Scientist: The surface this nanobody covers is a helical stretch and a nearby loop on a cytochrome c domain-containing protein.

The target is MKTITKYLCVFLFILFTSNEILAQESTWKAPESANDLKNPFSGNTLAANKGKMIFRQTCVLCHGMKGDGTGGGGVSLNPKPANFLSKRVKDESDGALFWKMSQGNPPMASYKDIFSEDQRWQLVTYIRVLENQQ

The starting binder is QVQLVESGGGLVQAGDSLRLSCAASGRTFSINVMGWFRQAPGKERERVASILVEVGSADYADSVKGRFTISRDNAKRTLYLQMNTLKPEDTAVYYCAAFVSTGRLYWGQGTQVTVSS

This is the structural model for those sequences.
Amino acid sequence: MKTITKYLCVFLFILFTSNEILAQESTWKAPESANDLKNPFSGNTLAANKGKMIFRQTCVLCHGMKGDGTGGGGVSLNPKPANFLSKRVKDESDGALFWKMSQGNPPMASYKDIFSEDQRWQLVTYIRVLENQQ
Amino acid sequence: QVQLVESGGGLVQAGDSLRLSCAASGRTFSINVMGWFRQAPGKERERVASILVEVGSADYADSVKGRFTISRDNAKRTLYLQMNTLKPEDTAVYYCAAFVSTGRLYWGQGTQVTVSS
């Protein structure tokens, strides 16, 4: 009886941790050509601060204050808002992120009309700041 | 659910000023960004100016910097574009646009601005 109980506890612990690993993610991919788009503001603190202002006005509702995809406006969305802090998003190029916010993919809007090219790069630059906060 | 109505367009001479207005109406909603766009005959629509509504931060196309000023009266829910030192190249239909908290982008019907030399 004790040996079986030990294996059941270990098995349940493994299943519990596996469920957390299987969190839903978006399948949205930018084309390979987006990787050729270069961020003119990479590492620029002033640009990141401008991006922060835009992010808080337009992105936070869905992506959350931390950019982790937990914003209250995203609770009912499918696919769920991206977690910018995830390895998947960290591994995407600045050009891919720029392309995605420019193109949009419902429920995420296209921003190419309302934000200038510089403003969209400033947003990308701020997303990288969020990723580097520890 | 958002209605945008532009006014203040007209025929003026080069060097003159005009002030465009955009009245926003509708049920309760949060407008996050507003902007002015223009389209000349045979050309693509271009962004002229935009403003982050809550903080008031404005952004301008290079062709209008120093001549045009975007502003908003929160109490009246009205967006303005002050256009100074108008040039024939500024001739276009000017559109108001609003990006709202639901992720939708709404457009007005446009107002004609014609600048003669």

Colleague: Numbering runs sequentially along each chain, with no antibody scheme. The structures and the direction of each binding change are computed, and no measurement confirms them.

Scientist: The first trial is S50G in CDR2, where the binder's Ser50 grazes the target's Ile114 and Gln119. Would that mature affinity?

Colleague: No, predicted affinity erodes, and no reliable pose emerges. Glycine may leave this strand too flexible.

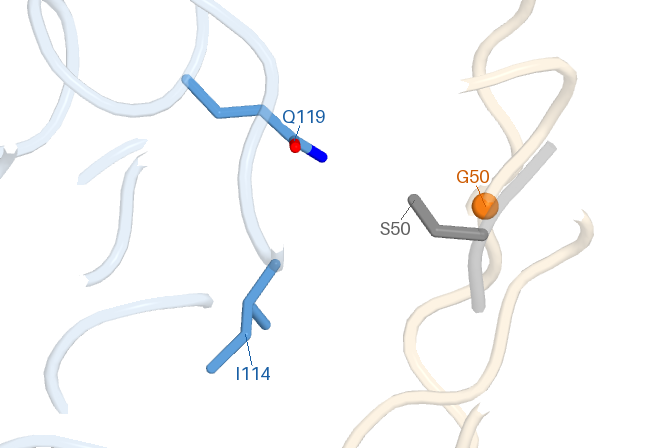
S50G beside target Ile114 and Gln119, with the old side chain gray, the new residue orange and the target's residues blue. Throughout, dashed lines are the polar contacts of just the one model drawn; only those that persist from model to model count as bonds in the text.

Scientist: Next come L52M and F99M together. Leu52 in CDR2 rests against target Met53 and Ile54, and Phe99 in CDR3 against Ala109, Tyr111 and Ile114. Do they help or hurt?

Colleague: They are predicted to hurt. The pose is uncertain, and neither methionine can be blamed alone.

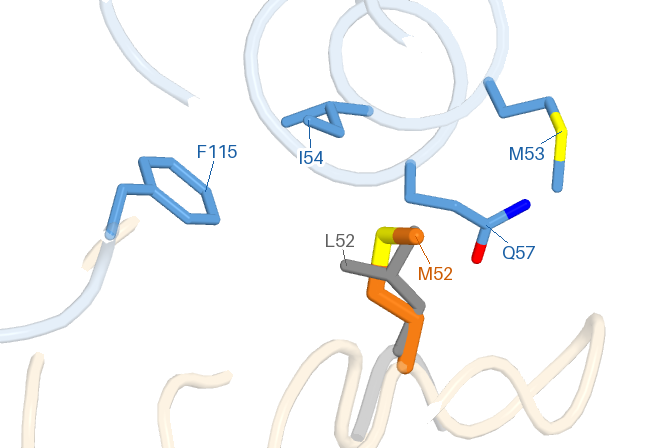
L52M near target Met53, Ile54, Gln57 and Phe115.

Scientist: Could L52F alone, at that same Met53 and Ile54 contact, weaken the interaction?

Colleague: Yes, it likely does. There is no dependable pose, but a rigid ring may fit this hydrophobic patch less well than leucine.

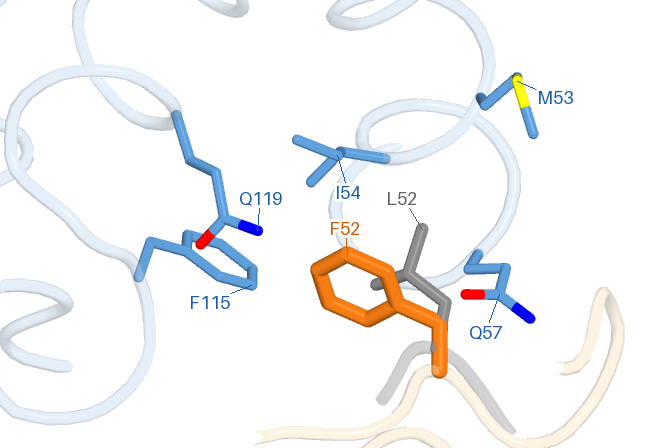
L52F near target Met53, Ile54 and Phe115.

Scientist: S50W with F99I changes two binder residues that reach target Ile114. Will the target be bound less tightly?

Colleague: Yes, less tightly, by prediction, and the placement is unclear. Tryptophan could crowd the interface or isoleucine lose the ring's packing; the pair leaves that open.

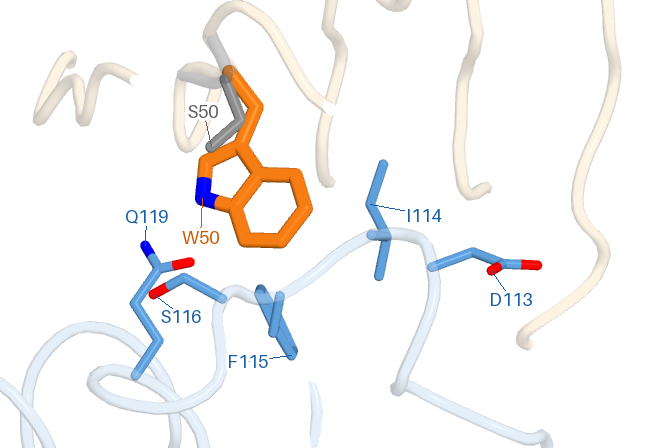
S50W laid onto the earlier design's pose, near target Ile114, Phe115 and Gln119.

Scientist: Would S50Q mature affinity, replacing serine's light touch on target Ile114 and Gln119?

Colleague: No, computed affinity falls, with no trustworthy pose. There may be too little room for a long side chain.

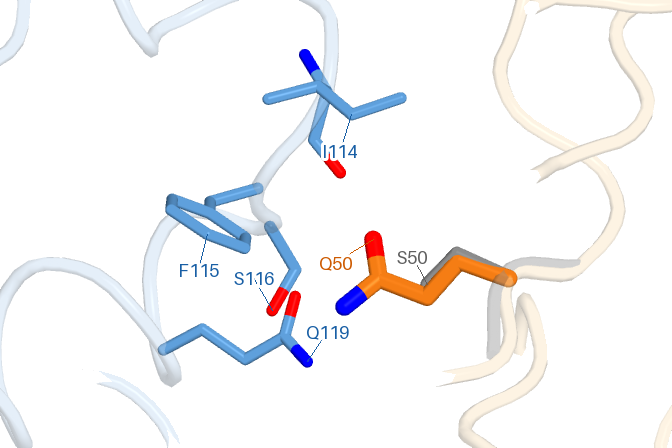
S50Q laid onto the earlier design's pose, near target Ile114 and Gln119.

Scientist: Now S50R with D59L. Asp59, also in CDR2, lies against target Gln119, which Ser50 brushes. Help or hurt?

Colleague: The prediction is that they hurt, and the pose is unresolved. Arginine's bulk or the loss of aspartate's polar contact could be responsible.

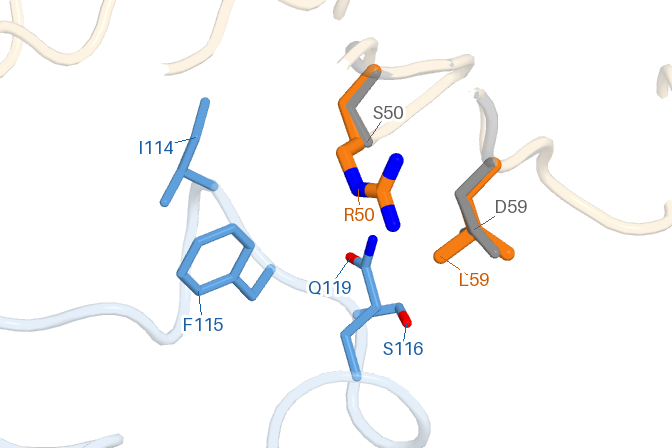
S50R and D59L laid onto the earlier design's pose, near target Ile114, Ser116 and Gln119.

Scientist: In CDR1, Asn32 hydrogen-bonds to the backbone of target Gln57. Could N32A weaken the interaction?

Colleague: Unlikely; it should strengthen it, and this becomes the current lead. Ala32 only skims Gln57 and Thr58. Perhaps the hydrogen bond doesn't repay the cost of stripping water from asparagine.

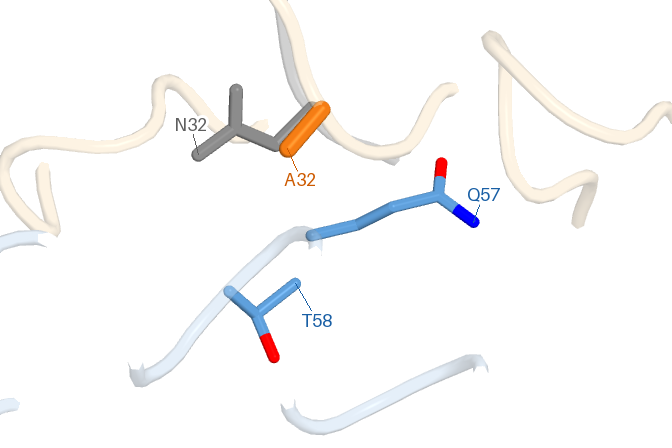
N32A beside target Gln57 and Thr58.

Scientist: F99Y adds a hydroxyl to the ring lying against target Ala109, Tyr111 and Ile114. Is the target bound less tightly?

Colleague: Yes, far less tightly in the prediction. No pose is convincing, though burying a hydroxyl without a partner would be costly.

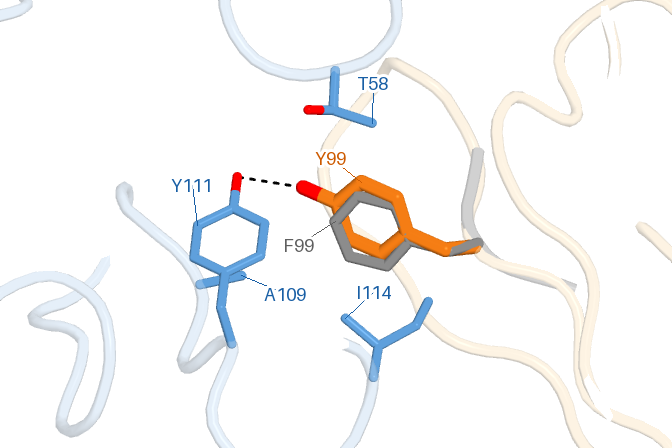
F99Y among target Thr58, Ala109, Tyr111 and Ile114.

Scientist: In CDR3, Thr102 has marginal contact with target Leu61, and Leu105 with Ile114. Would T102L plus L105K mature affinity?

Colleague: Yes, predicted affinity improves, and both join the current lead. Leu102 packs against target Leu77 and makes a backbone-to-backbone hydrogen bond with Ala109, while Lys105 forms a salt bridge with Asp113. The binder's Phe37 loses its packing on Ile114, and Phe99 on Tyr111. The new contacts plausibly outweigh those losses, but the credit can't be divided here.

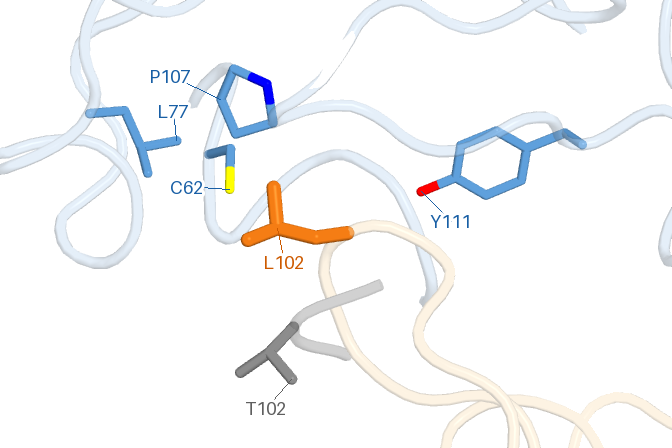
T102L, with the old binder laid onto the new pose, near target Cys62, Leu77, Pro107 and Tyr111.

Scientist: Then S50L with E54D, both in CDR2. Ser50 still brushes target Ile114 and Gln119; Glu54 packs against Gln57 and shares a backbone hydrogen bond with it. Help or hurt?

Colleague: They hurt badly in the model, leaving no credible pose. Leucine may be too big or aspartate too short; neither is isolated.

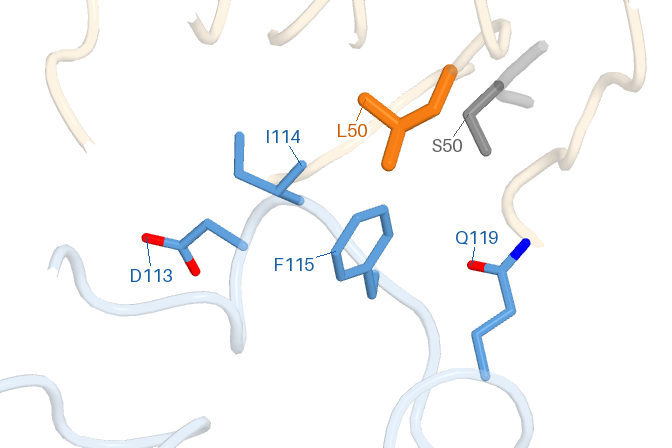
S50L near target Asp113, Ile114, Phe115 and Gln119.

Scientist: Phe99 now packs only against target Ile114. Could F99L weaken the interaction?

Colleague: Unlikely; it should strengthen it, so the current lead takes Leu99, which contacts both Tyr111 and Ile114. The binder's Phe37 regains Ile114, Leu102 meets Leu61, and Lys105 hydrogen-bonds to the backbone of Ser110. A smaller hydrophobic residue seems to let CDR3 settle.

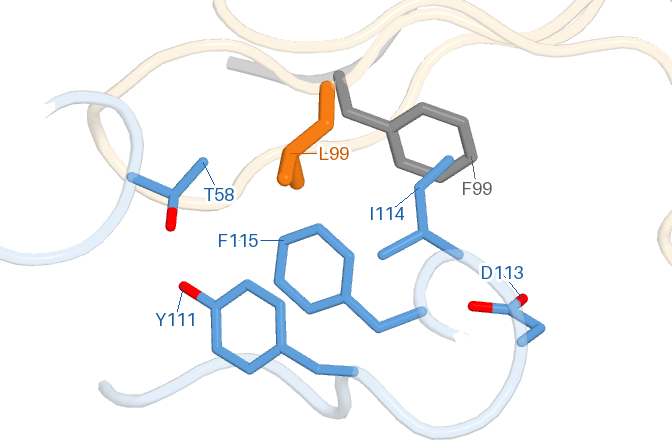
F99L near target Tyr111, Ile114 and Phe115.

Scientist: K105L restores the original leucine, replacing the lysine that bonds to target Ser110 and Asp113. Will the target be bound less tightly?

Colleague: Yes, the modelled binding is much weaker. Leu105 packs against Ile114 but can make neither polar interaction, which suggests that lysine matters in its own right.

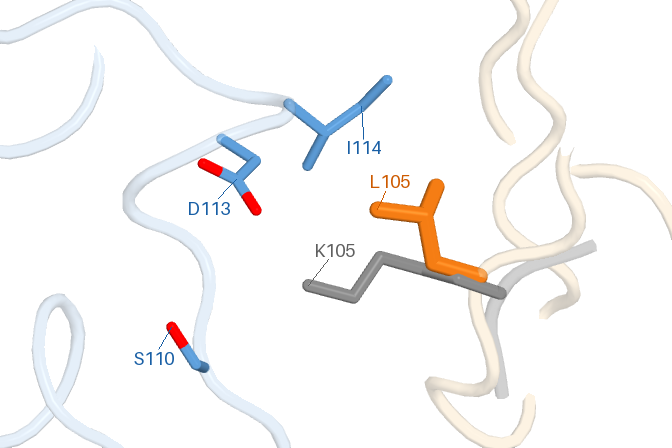
K105L beside target Ser110, Asp113 and Ile114.

Scientist: Val55 in CDR2 leans on target Gln57. Would V55T mature affinity?

Colleague: No, it is expected to erode affinity, although Thr55 hydrogen-bonds to Gln57. That bond may be worth less than valine's nonpolar packing.

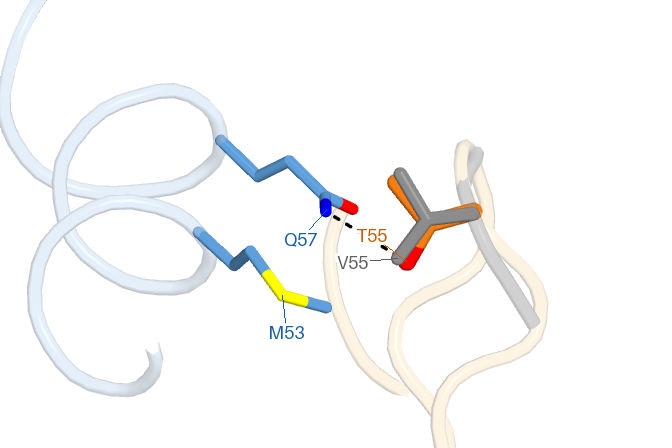
V55T near target Met53 and Gln57.

Scientist: The binder's Ser57, also in CDR2, just reaches target Met53. Does S57H help or hurt?

Colleague: It is predicted to hurt. His57 and the binder's Val55 both gain packing against Met53, so the contacts don't explain the loss.

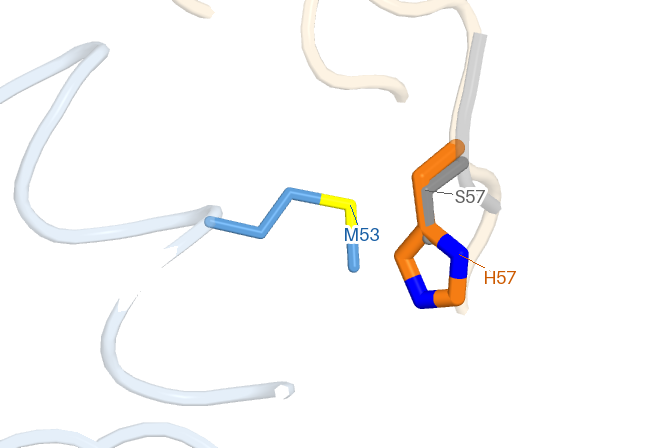
S57H beside target Met53.

Scientist: Could S50T weaken the interaction, at that glancing contact with target Ile114 and Gln119?

Colleague: Unlikely; it should strengthen it, and Thr50 enters the current lead. It touches the same residues as lightly, while packing on Ile114 passes from the binder's Leu99 to Lys105. The cause is unclear, but threonine keeps the hydroxyl, adds little bulk and may steady the strand, which fits the poorer results with glycine and larger residues.

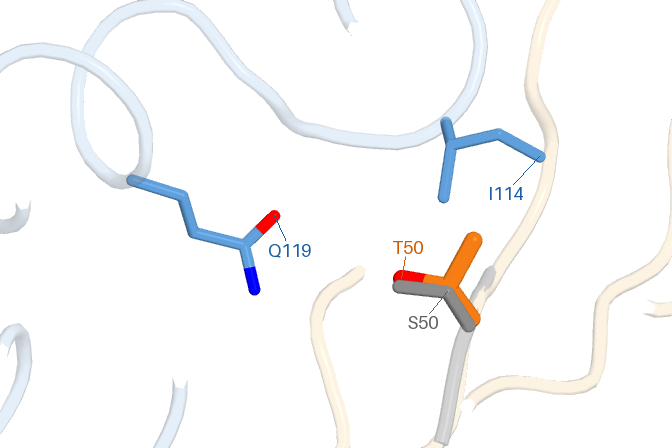
S50T beside target Ile114 and Gln119.

Scientist: Gly103 in CDR3 sits at the fringe of target Ala109 and Tyr111. Will the target be bound less tightly after G103Y?

Colleague: Yes, predicted binding drops sharply. Tyr103 packs against target Pro107, but its bulk may distort the loop.

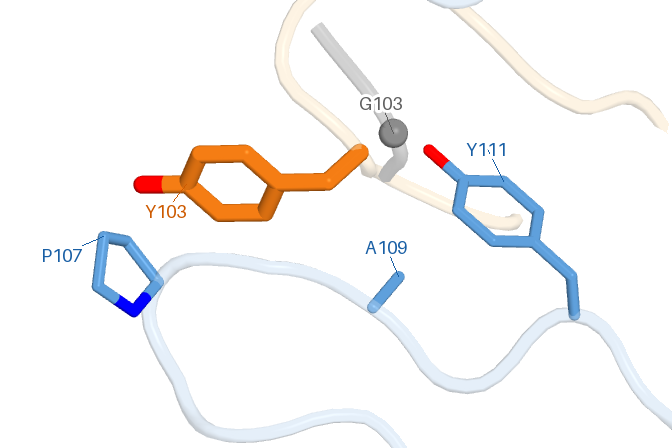
G103Y near target Pro107, Ala109 and Tyr111.

Scientist: Would G103D mature affinity, replacing the same glycine by target Ala109 and Tyr111?

Colleague: No, computed affinity erodes steeply, even though Asp103 packs against Ala109 and hydrogen-bonds to its backbone and to Tyr111. Both replacements add contacts yet fare much worse, so the loop probably needs glycine's small size or backbone freedom.

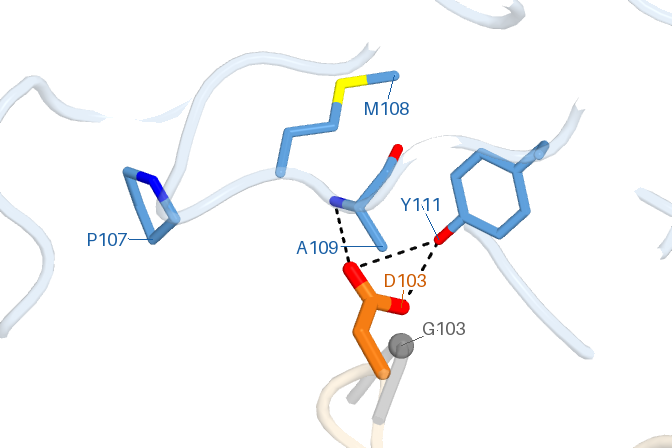
G103D near target Pro107, Met108, Ala109 and Tyr111.

Scientist: Which design comes out best overall?

Colleague: The one carrying N32A, S50T, F99L, T102L and L105K. It is predicted to bind far better than the start, with a confidently modelled interface.

Its sequence is QVQLVESGGGLVQAGDSLRLSCAASGRTFSIAVMGWFRQAPGKERERVATILVEVGSADYADSVKGRFTISRDNAKRTLYLQMNTLKPEDTAVYYCAALVSLGRKYWGQGTQVTVSS

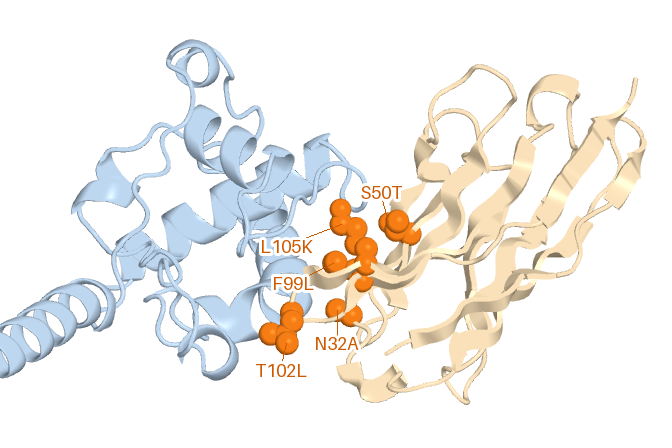
The final complex, with the target pale blue, the binder pale orange and the side chains that differ from the start as orange spheres.

Scientist: What does this target want from a binder?

Colleague: The predictions favor hydrophobic packing with one well-placed positive charge. On the target's helical stretch, the binder's Leu52 covers Met53, Ile54 and Gln57, Glu54 holds Gln57, and Leu102 reaches Leu61 and Gly73. On the target's loop, Leu99 meets Tyr111, while Lys105 pairs with Asp113, bonds to the Ser110 backbone and packs against Ile114.

The binder's Val33 and Phe37, never varied here, add nonpolar contact around Ile114. Arg47 rests on Ser116 and Asp59 on Gln119.

Elsewhere on the binder, the predictions favor compact residues: alanine at 32, threonine at 50, valine at 55, serine at 57 and glycine at 103. They argue against glycine or long side chains at 50, phenylalanine at 52, tyrosine at 99 and giving up Lys105. An extra contact or hydrogen bond is not enough reason to keep an edit.